Engineer: The binder covers a patch of helix, strand and loop on a NUDIX hydrolase from Planctomycetota.

The target sequence is MPTPGETIRQAAALPLRRGRVCLITSRNGKRWVIPKGWIDPGHTAGEAALLEAWEEAGLSGALEREPIGSYLYEKEGQRYHVTVFVMKVIAVAQDWPERSFRQRSWVSPTGFFERIEEADLAEIVRLTVLQHAEEHATV

The starting 78-residue minibinder is QKKLKKKFFLKDDDDDKEYFIFQIKNFFKNFKKYAGSPFDFDEDDFEEFEEFMKKQYPKYNELVKIFLKFFKKFFLKK

Co-folded model of the target and the binder:
């Protein structure tokens, strides 16, 4: 429900399974992206991210409790705020709502950074990897 | 079923429980709609998921076990 000057809120899932990241093609097929969509009224950002991971990529699982970051973008004069969660995938469907127009691919972390064109998202993911490595390097 | 969040904000513990239950309900709702479609998963996926959820939601470990038991019953070896 936009008001004058309001930024539209979205949520995204960074889906992880077996050391790989799931990417899907954008609606026009020109870019590789992670599942993302509007936060419908009555949903939290995390709930929206899980719903979009299912609808766009056919993925079931759970999110890390806290988001790993957020970023802003503009499209057609409208600002969007995207909250990003890591998703641990438990099951992958072979048929899902948007299968007819989305490709799905599982890529290595290196492959992720090679394919993702959104610099702010890539930076969030890079920083998260460094932070988790530091936390596990102790003891 | 309408996925309505209560008009009043829930306590932290209640929010975590509702979020977990939402995942279960949404998963089975999606399965019903796409019943017969194969899901790709194995026992390692369950083990990794259980460890993940234990770390994130230690208070709800028993609910995680119940969810995984029903998930296996519906989808594994059918």
């Amino acid at each position: 429900m936009p008001t004058p000057g309001e930024t539209i809120r979205q949520a995204a899932a960074l889906p992880l399974r077996r050391g790989r990241v799931c990417l899907i093609t954008s609606r026009n097929g020109k870019r590789w992206v992670i599942p993302k969509g509007w936060i419908d009224p009555g949903h939290t950002a995390g709930e929206a991210a899980l719903l979009e991971a299912w609808e766009e990529a056919g993925l079931s699982g759970a999110l890390e409790r806290e988001p790993i970051g957020s970023y802003l973008y503009e499209k057609e004069g409208q600002r969007y705020h995207v909250t990003v969660f890591v998703m641990k995938v438990i099951a992958v469907a072979q048929d899902w709502p948007e299968r007819s127009f989305r490709q799905r691919s599982w890529v290595s972390p290196t492959g992720f950074f090679e394919r993702i064109e959104e610099a702010d998202l890539a930076e969030i993911v890079r920083l998260t990897v460094l932070q988790h490595a530091e936390e596990h390097a102790t003891v | 079923q309408k996925k309505l969040k209560k008009k009043f904000f829930l306590k932290d513990d209640d929010d975590d429980k509702e979020y977990f239950i939402f995942q279960i309900k949404n998963f089975f709702k999606n399965f019903k709609k796409y019943a017969g479609s194969p899901f790709d998963f194995d026992e390692d996926d369950f083990e990794e998921f259980e460890e993940f959820m234990k770390k994130q939601y230690p208070k709800y470990n028993e609910l995680v076990k119940i969810f995984l038991k029903f998930f296996k019953k519906f989808f594994l070896k059918k």

What is that surface like?

Analyst: The target's Leu50, Leu51 and Trp54 offer a hydrophobic helical face, beside strands bearing Ser60 to Leu63 and Ile90 to Val92. Its Arg17, Arg18, Arg65 and Lys88 add positive charge. The binder covers this mainly with its first two helices and their connecting loop. All structures and binding effects here come from evaluating modelled interfaces, not from measurement.

Engineer: Does the binder substitution Gln23Glu bring about stronger binding than the start?

Analyst: Yes, stronger binding is predicted. In the first helix, Glu23 keeps glutamine's packing against target Leu50 and Ala62 and adds a hydrogen bond to the Leu63 backbone, which may help anchor the helix. Neighbouring contacts also shift, so the cause is uncertain. This becomes the parent, the design the next step builds on.

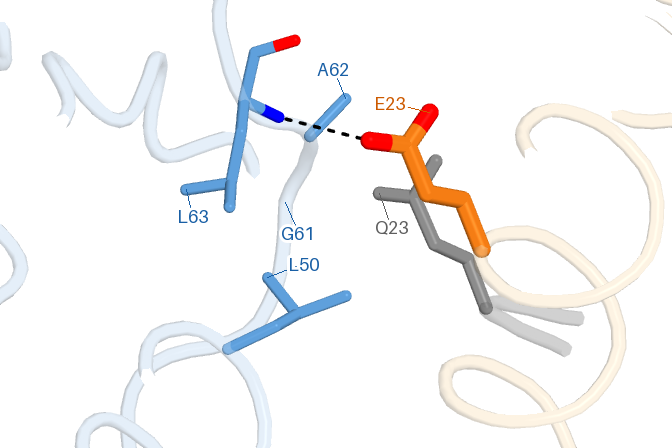
Gln23Glu beside target Leu50, Gly61, Ala62 and Leu63, with the old side chain gray, the new one orange and target residues blue. Here and below, any dashes link polar atoms that lie close in one sampled model; the discussion ignores those that don't recur across predictions.

Engineer: How does Lys17Tyr alter recognition of the target?

Analyst: Predicted recognition is about unchanged. Neither side chain makes steady target contact from this first-helix position. Binder Glu48 gains a hydrogen bond to target His136, without evident benefit. Lys17 stays.

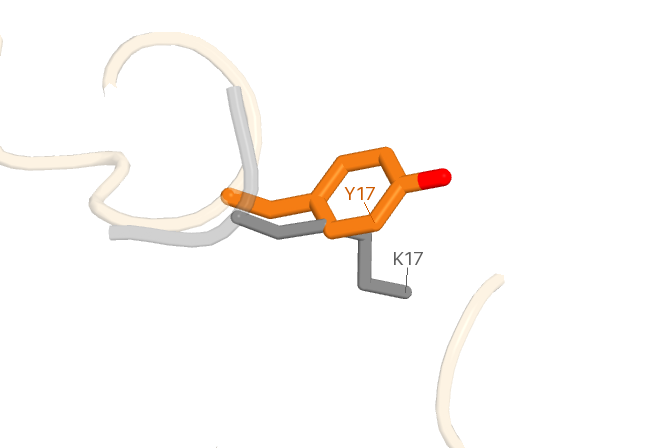
Lys17Tyr, with no target residue close enough to draw.

Engineer: Does the Glu23Lys+Phe39Leu variant hold on more tightly?

Analyst: Seemingly not; its predicted grip loosens greatly. In the parent, Glu23 bonds to the target's Leu63 backbone, and loop residue Phe39 rests on target Trp54 and Ala93. The variant has no reliable modelled placement, and this step cannot divide the blame. Both are dropped.

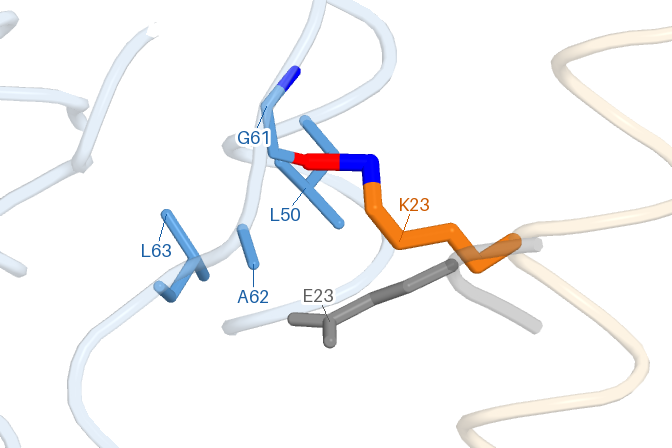
Glu23Lys beside target Leu50, Gly61, Ala62 and Leu63.

Engineer: Rate Tyr19Met as a modification to binding.

Analyst: Most likely beneficial, by prediction. The parent's tyrosine, in the first helix, lies against target Arg65. Methionine keeps that contact and also reaches Leu63, perhaps because a flexible nonpolar chain fits there better than a rigid ring. Met19 joins the parent.

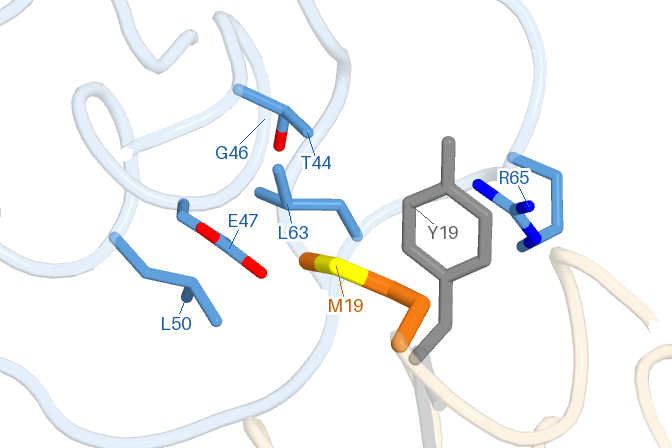
Tyr19Met among target Thr44, Gly46, Glu47, Leu50, Leu63 and Arg65.

Engineer: Consider Phe22Leu+Phe39Tyr. Does it raise, lower or preserve binding?

Analyst: It lowers predicted binding. In the first helix, Leu22 keeps target Glu47 and Leu50 but loses Leu51. Tyr39 leaves target Trp54 and Ala93 for Val92, while binder Tyr34 moves off target Asp95, Trp96 and Pro97. Either substitution could be loosening the hydrophobic packing, and neither is kept.

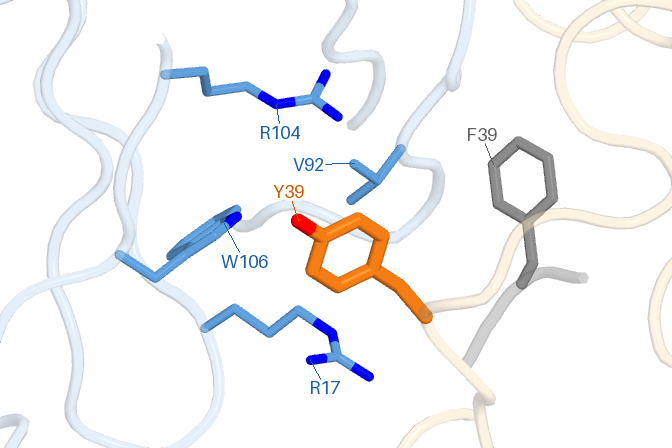
Phe39Tyr near target Arg17, Val92, Arg104 and Trp106, with the old binder laid onto the new pose.

Engineer: Does Lys5Ile give stronger binding than the parent?

Analyst: No; predicted binding roughly matches it. This loop position near the binder's N-terminus has no lasting target contact with either residue, so the new hydrophobic group has nothing to cover. Lys5 remains.

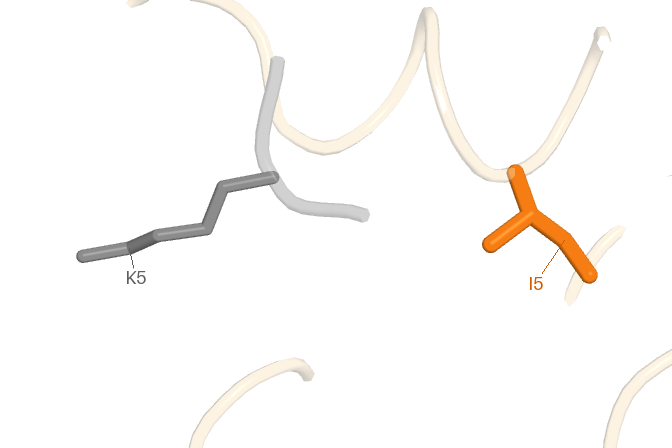
Lys5Ile, with the old binder laid onto the new pose and no target residue near enough to show.

Engineer: What does Asp42Glu do to recognition?

Analyst: It stays much the same in the prediction. Both acids form a salt bridge from the connecting loop to target Arg18. The longer glutamate also packs against that arginine, but the shared charge seems to be enough. Asp42 is retained.

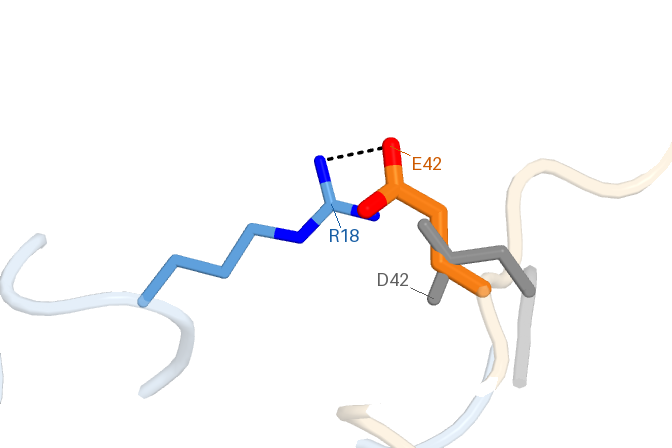
Asp42Glu beside target Arg18.

Engineer: Does the Asn30Tyr variant grip more tightly?

Analyst: Apparently not; the modelled hold weakens. Asn30, in the first helix, touches target Trp54 and hydrogen-bonds to Ser60. Tyrosine keeps the tryptophan contact but loses the bond, and in this parent the ring seems to offer nothing in return. It is discarded.

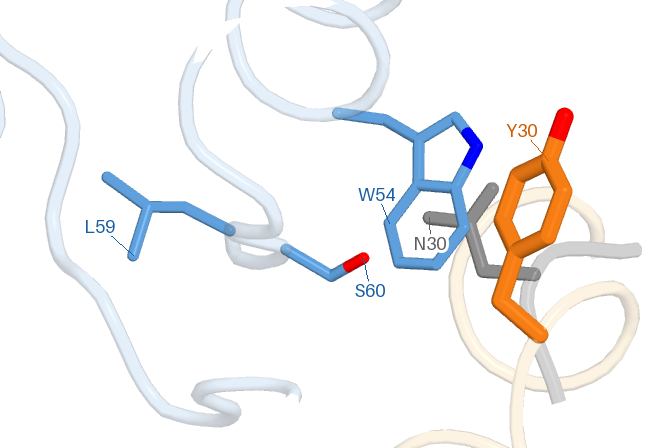
Asn30Tyr near target Trp54, Leu59 and Ser60.

Engineer: How would you rate Glu23Lys alone?

Analyst: Most likely very harmful to predicted binding. Again no dependable pose emerges, so lysine can do this damage without Phe39Leu. Glutamate can accept a hydrogen bond from the target's Leu63 backbone, whereas lysine's side chain cannot, and it would plausibly force a positive charge against Leu50 and Ala62. Glu23 stays.

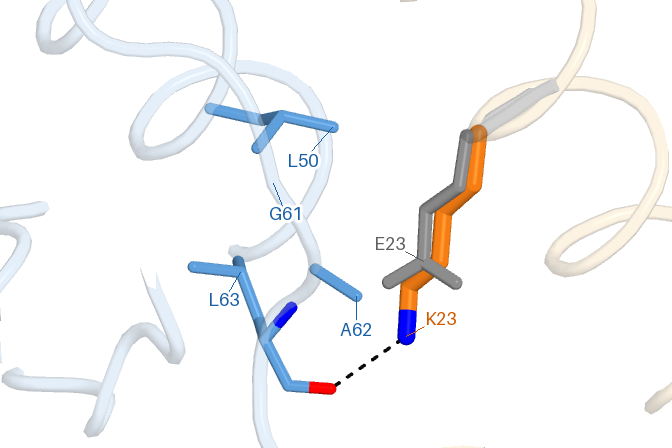
Glu23Lys alongside target Leu50, Gly61, Ala62 and Leu63.

Engineer: Consider the reversal, Glu23Gln. Does binding rise, fall or hold?

Analyst: It holds, as computed. In this parent, which carries Met19, glutamine makes the same bond to the target's Leu63 backbone and the same packing on Leu50 and Ala62. That suggests the hydrogen bond matters more than negative charge. The parent keeps glutamate.

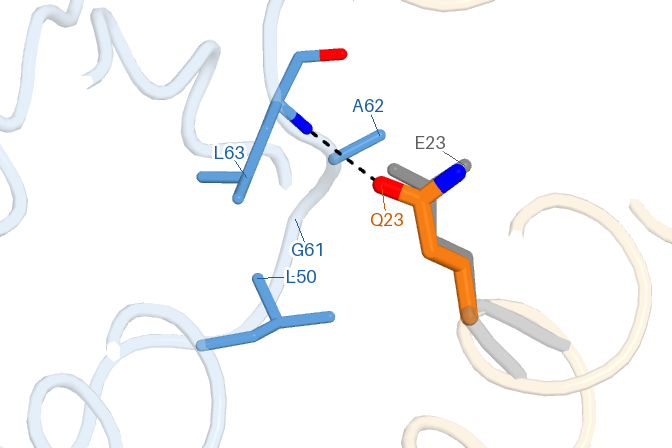
Glu23Gln beside target Leu50, Gly61, Ala62 and Leu63.

Engineer: Does Phe49Leu strengthen binding?

Analyst: No, predicted binding weakens. From the second helix, Phe49 spans target Gly61, Ala62 and Ile90. Leucine touches Lys88 and Ile90 but leaves the two small residues, and binder Asn30 loses its bond to target Ser60. Glycine and alanine probably leave a flat floor that a broad ring covers better. Phe49 stays.

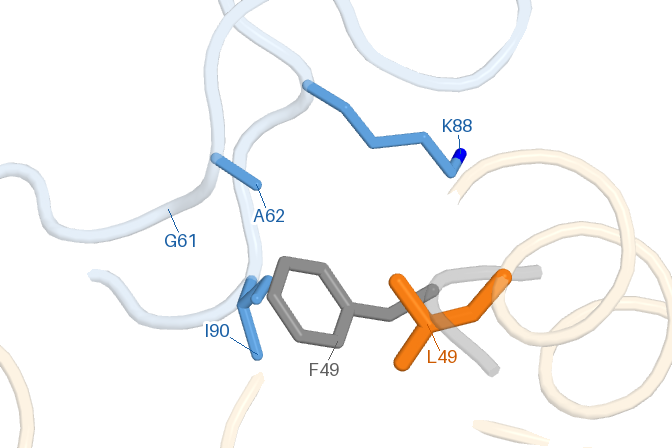
Phe49Leu among target Gly61, Ala62, Lys88 and Ile90.

Engineer: How does Phe49Asn change recognition?

Analyst: Predicted recognition worsens. Asparagine keeps target Ile90 and hydrogen-bonds to Lys88, but also abandons Gly61 and Ala62. Binder Phe39, Phe41 and Phe46 lose their contacts with target Trp54, Ala91 and Ile90, respectively. The polar bond apparently cannot replace that packing, and the parent stands.

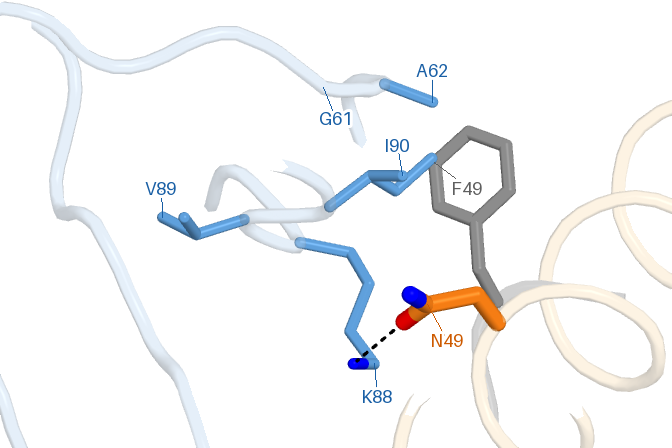
Phe49Asn among target Gly61, Ala62, Lys88, Val89 and Ile90.

Engineer: Does the Phe27Leu+Pro38Asn variant hold the target more tightly?

Analyst: Seemingly yes, in the prediction. In the first helix, Phe27 packs against target Ser60, Gly61 and Ile90, whereas leucine only grazes Ser60 and Ile90. In the loop, Asn38 keeps proline's backbone hydrogen bond with target Gln94 but loses the packing there. These thinner contacts do not explain the gain, and neither substitution can be credited alone. Both enter the parent.

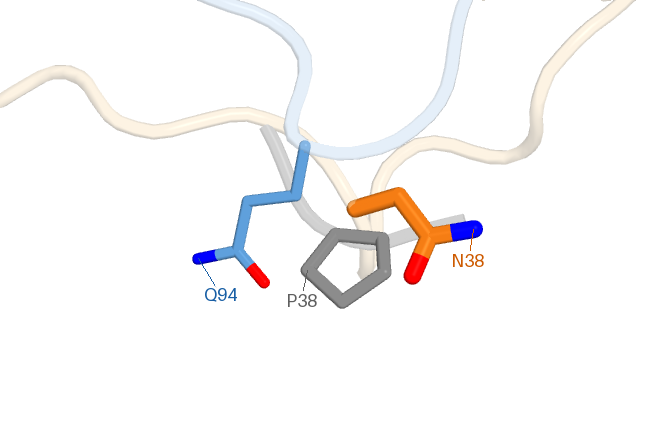
Pro38Asn beside target Gln94.

Engineer: Rate Phe22Leu by itself.

Analyst: Probably harmful to computed binding. Phenylalanine lies across target Glu47, Leu50 and Leu51, while leucine here retains only Glu47. Both variants with Leu22 lose Leu51, suggesting that the ring's reach is needed to cover this helical face. Phe22 remains.

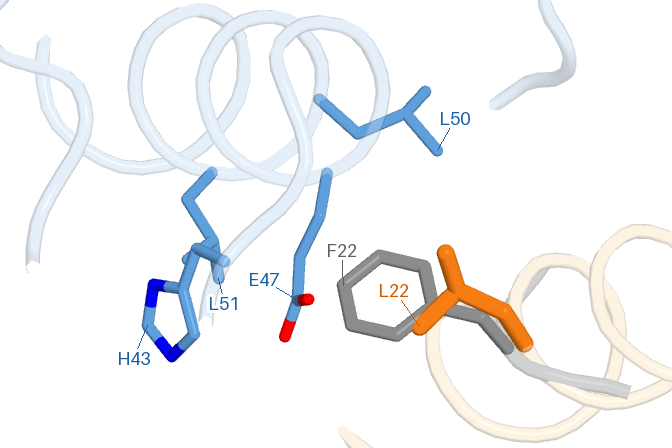
Phe22Leu near target His43, Glu47, Leu50 and Leu51.

Engineer: Consider Ile24Phe+Asn30Leu+Gly36Pro. Does it raise, lower or preserve binding?

Analyst: It raises predicted binding. Leu30 gives up the hydrogen bond to target Ser60 and puts a nonpolar side chain against Trp54, so that bond is dispensable here. Binder positions 24, in the first helix, and 36, in the loop, make no steady target contact before or after, though proline may stiffen the loop. Binder Met53 regains target Ala62, while binder Tyr34 leaves target Asp95 to Pro97. The credit cannot be divided, and all three carry forward.

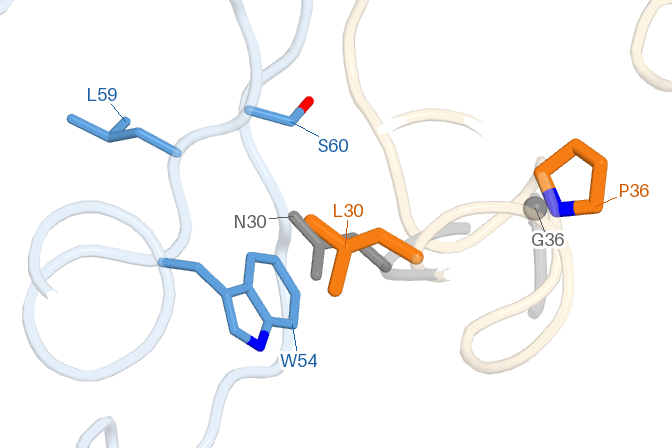
Asn30Leu+Gly36Pro, with target Trp54, Leu59 and Ser60.

Engineer: Does Leu30Tyr bind more strongly than this parent?

Analyst: No; predicted binding is about level. Both side chains rest on target Trp54, and binder Tyr34 recovers contact with target Asp95. Tyrosine falls short of asparagine in the earlier parent yet matches leucine here, so the surrounding substitutions may affect what suits this position. Leu30 stays.

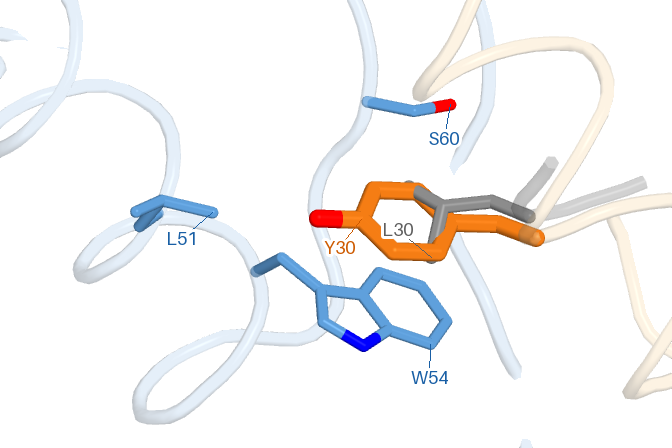
Leu30Tyr near target Leu51, Trp54 and Ser60.

Engineer: Which design comes out best overall?

Analyst: The one carrying Tyr19Met+Gln23Glu+Ile24Phe+Phe27Leu+Asn30Leu+Gly36Pro+Pro38Asn. It is predicted to bind far better than the start, with a confidently modelled interface.

Its sequence is QKKLKKKFFLKDDDDDKEMFIFEFKNLFKLFKKYAPSNFDFDEDDFEEFEEFMKKQYPKYNELVKIFLKFFKKFFLKK

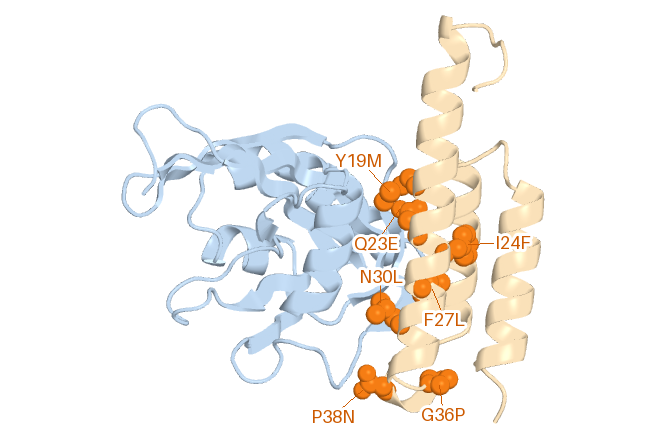
The whole final complex, target pale blue and binder pale orange, with side chains that differ from the start as orange spheres.

Engineer: What does this target want from a binder?

Analyst: The predictions favor aromatic rings at binder position 22, over target Leu50 and Leu51, and at 49, over target Gly61, Ala62 and Ile90. They favor methionine over tyrosine at binder position 19, near target Leu63, and glutamate or glutamine at 23 to bond with that leucine's backbone. Target Trp54 is covered by binder Leu30, Tyr34 and Phe39, with tyrosine equally acceptable at 30 in the final setting.

Around this core, binder Asp16, Asp40, Asp42, Asp45 and Glu48 pair with the target's arginines and Lys88, and the connecting loop bonds to the backbone of target Val92 and Gln94. Of those acids only Asp42 is varied, and glutamate does about as well.

The predictions argue against lysine at binder position 23 above all, and against shrinking the rings at 22 or 49. The lone substitutions away from the interface, at 5 and 17, offer no predicted gain.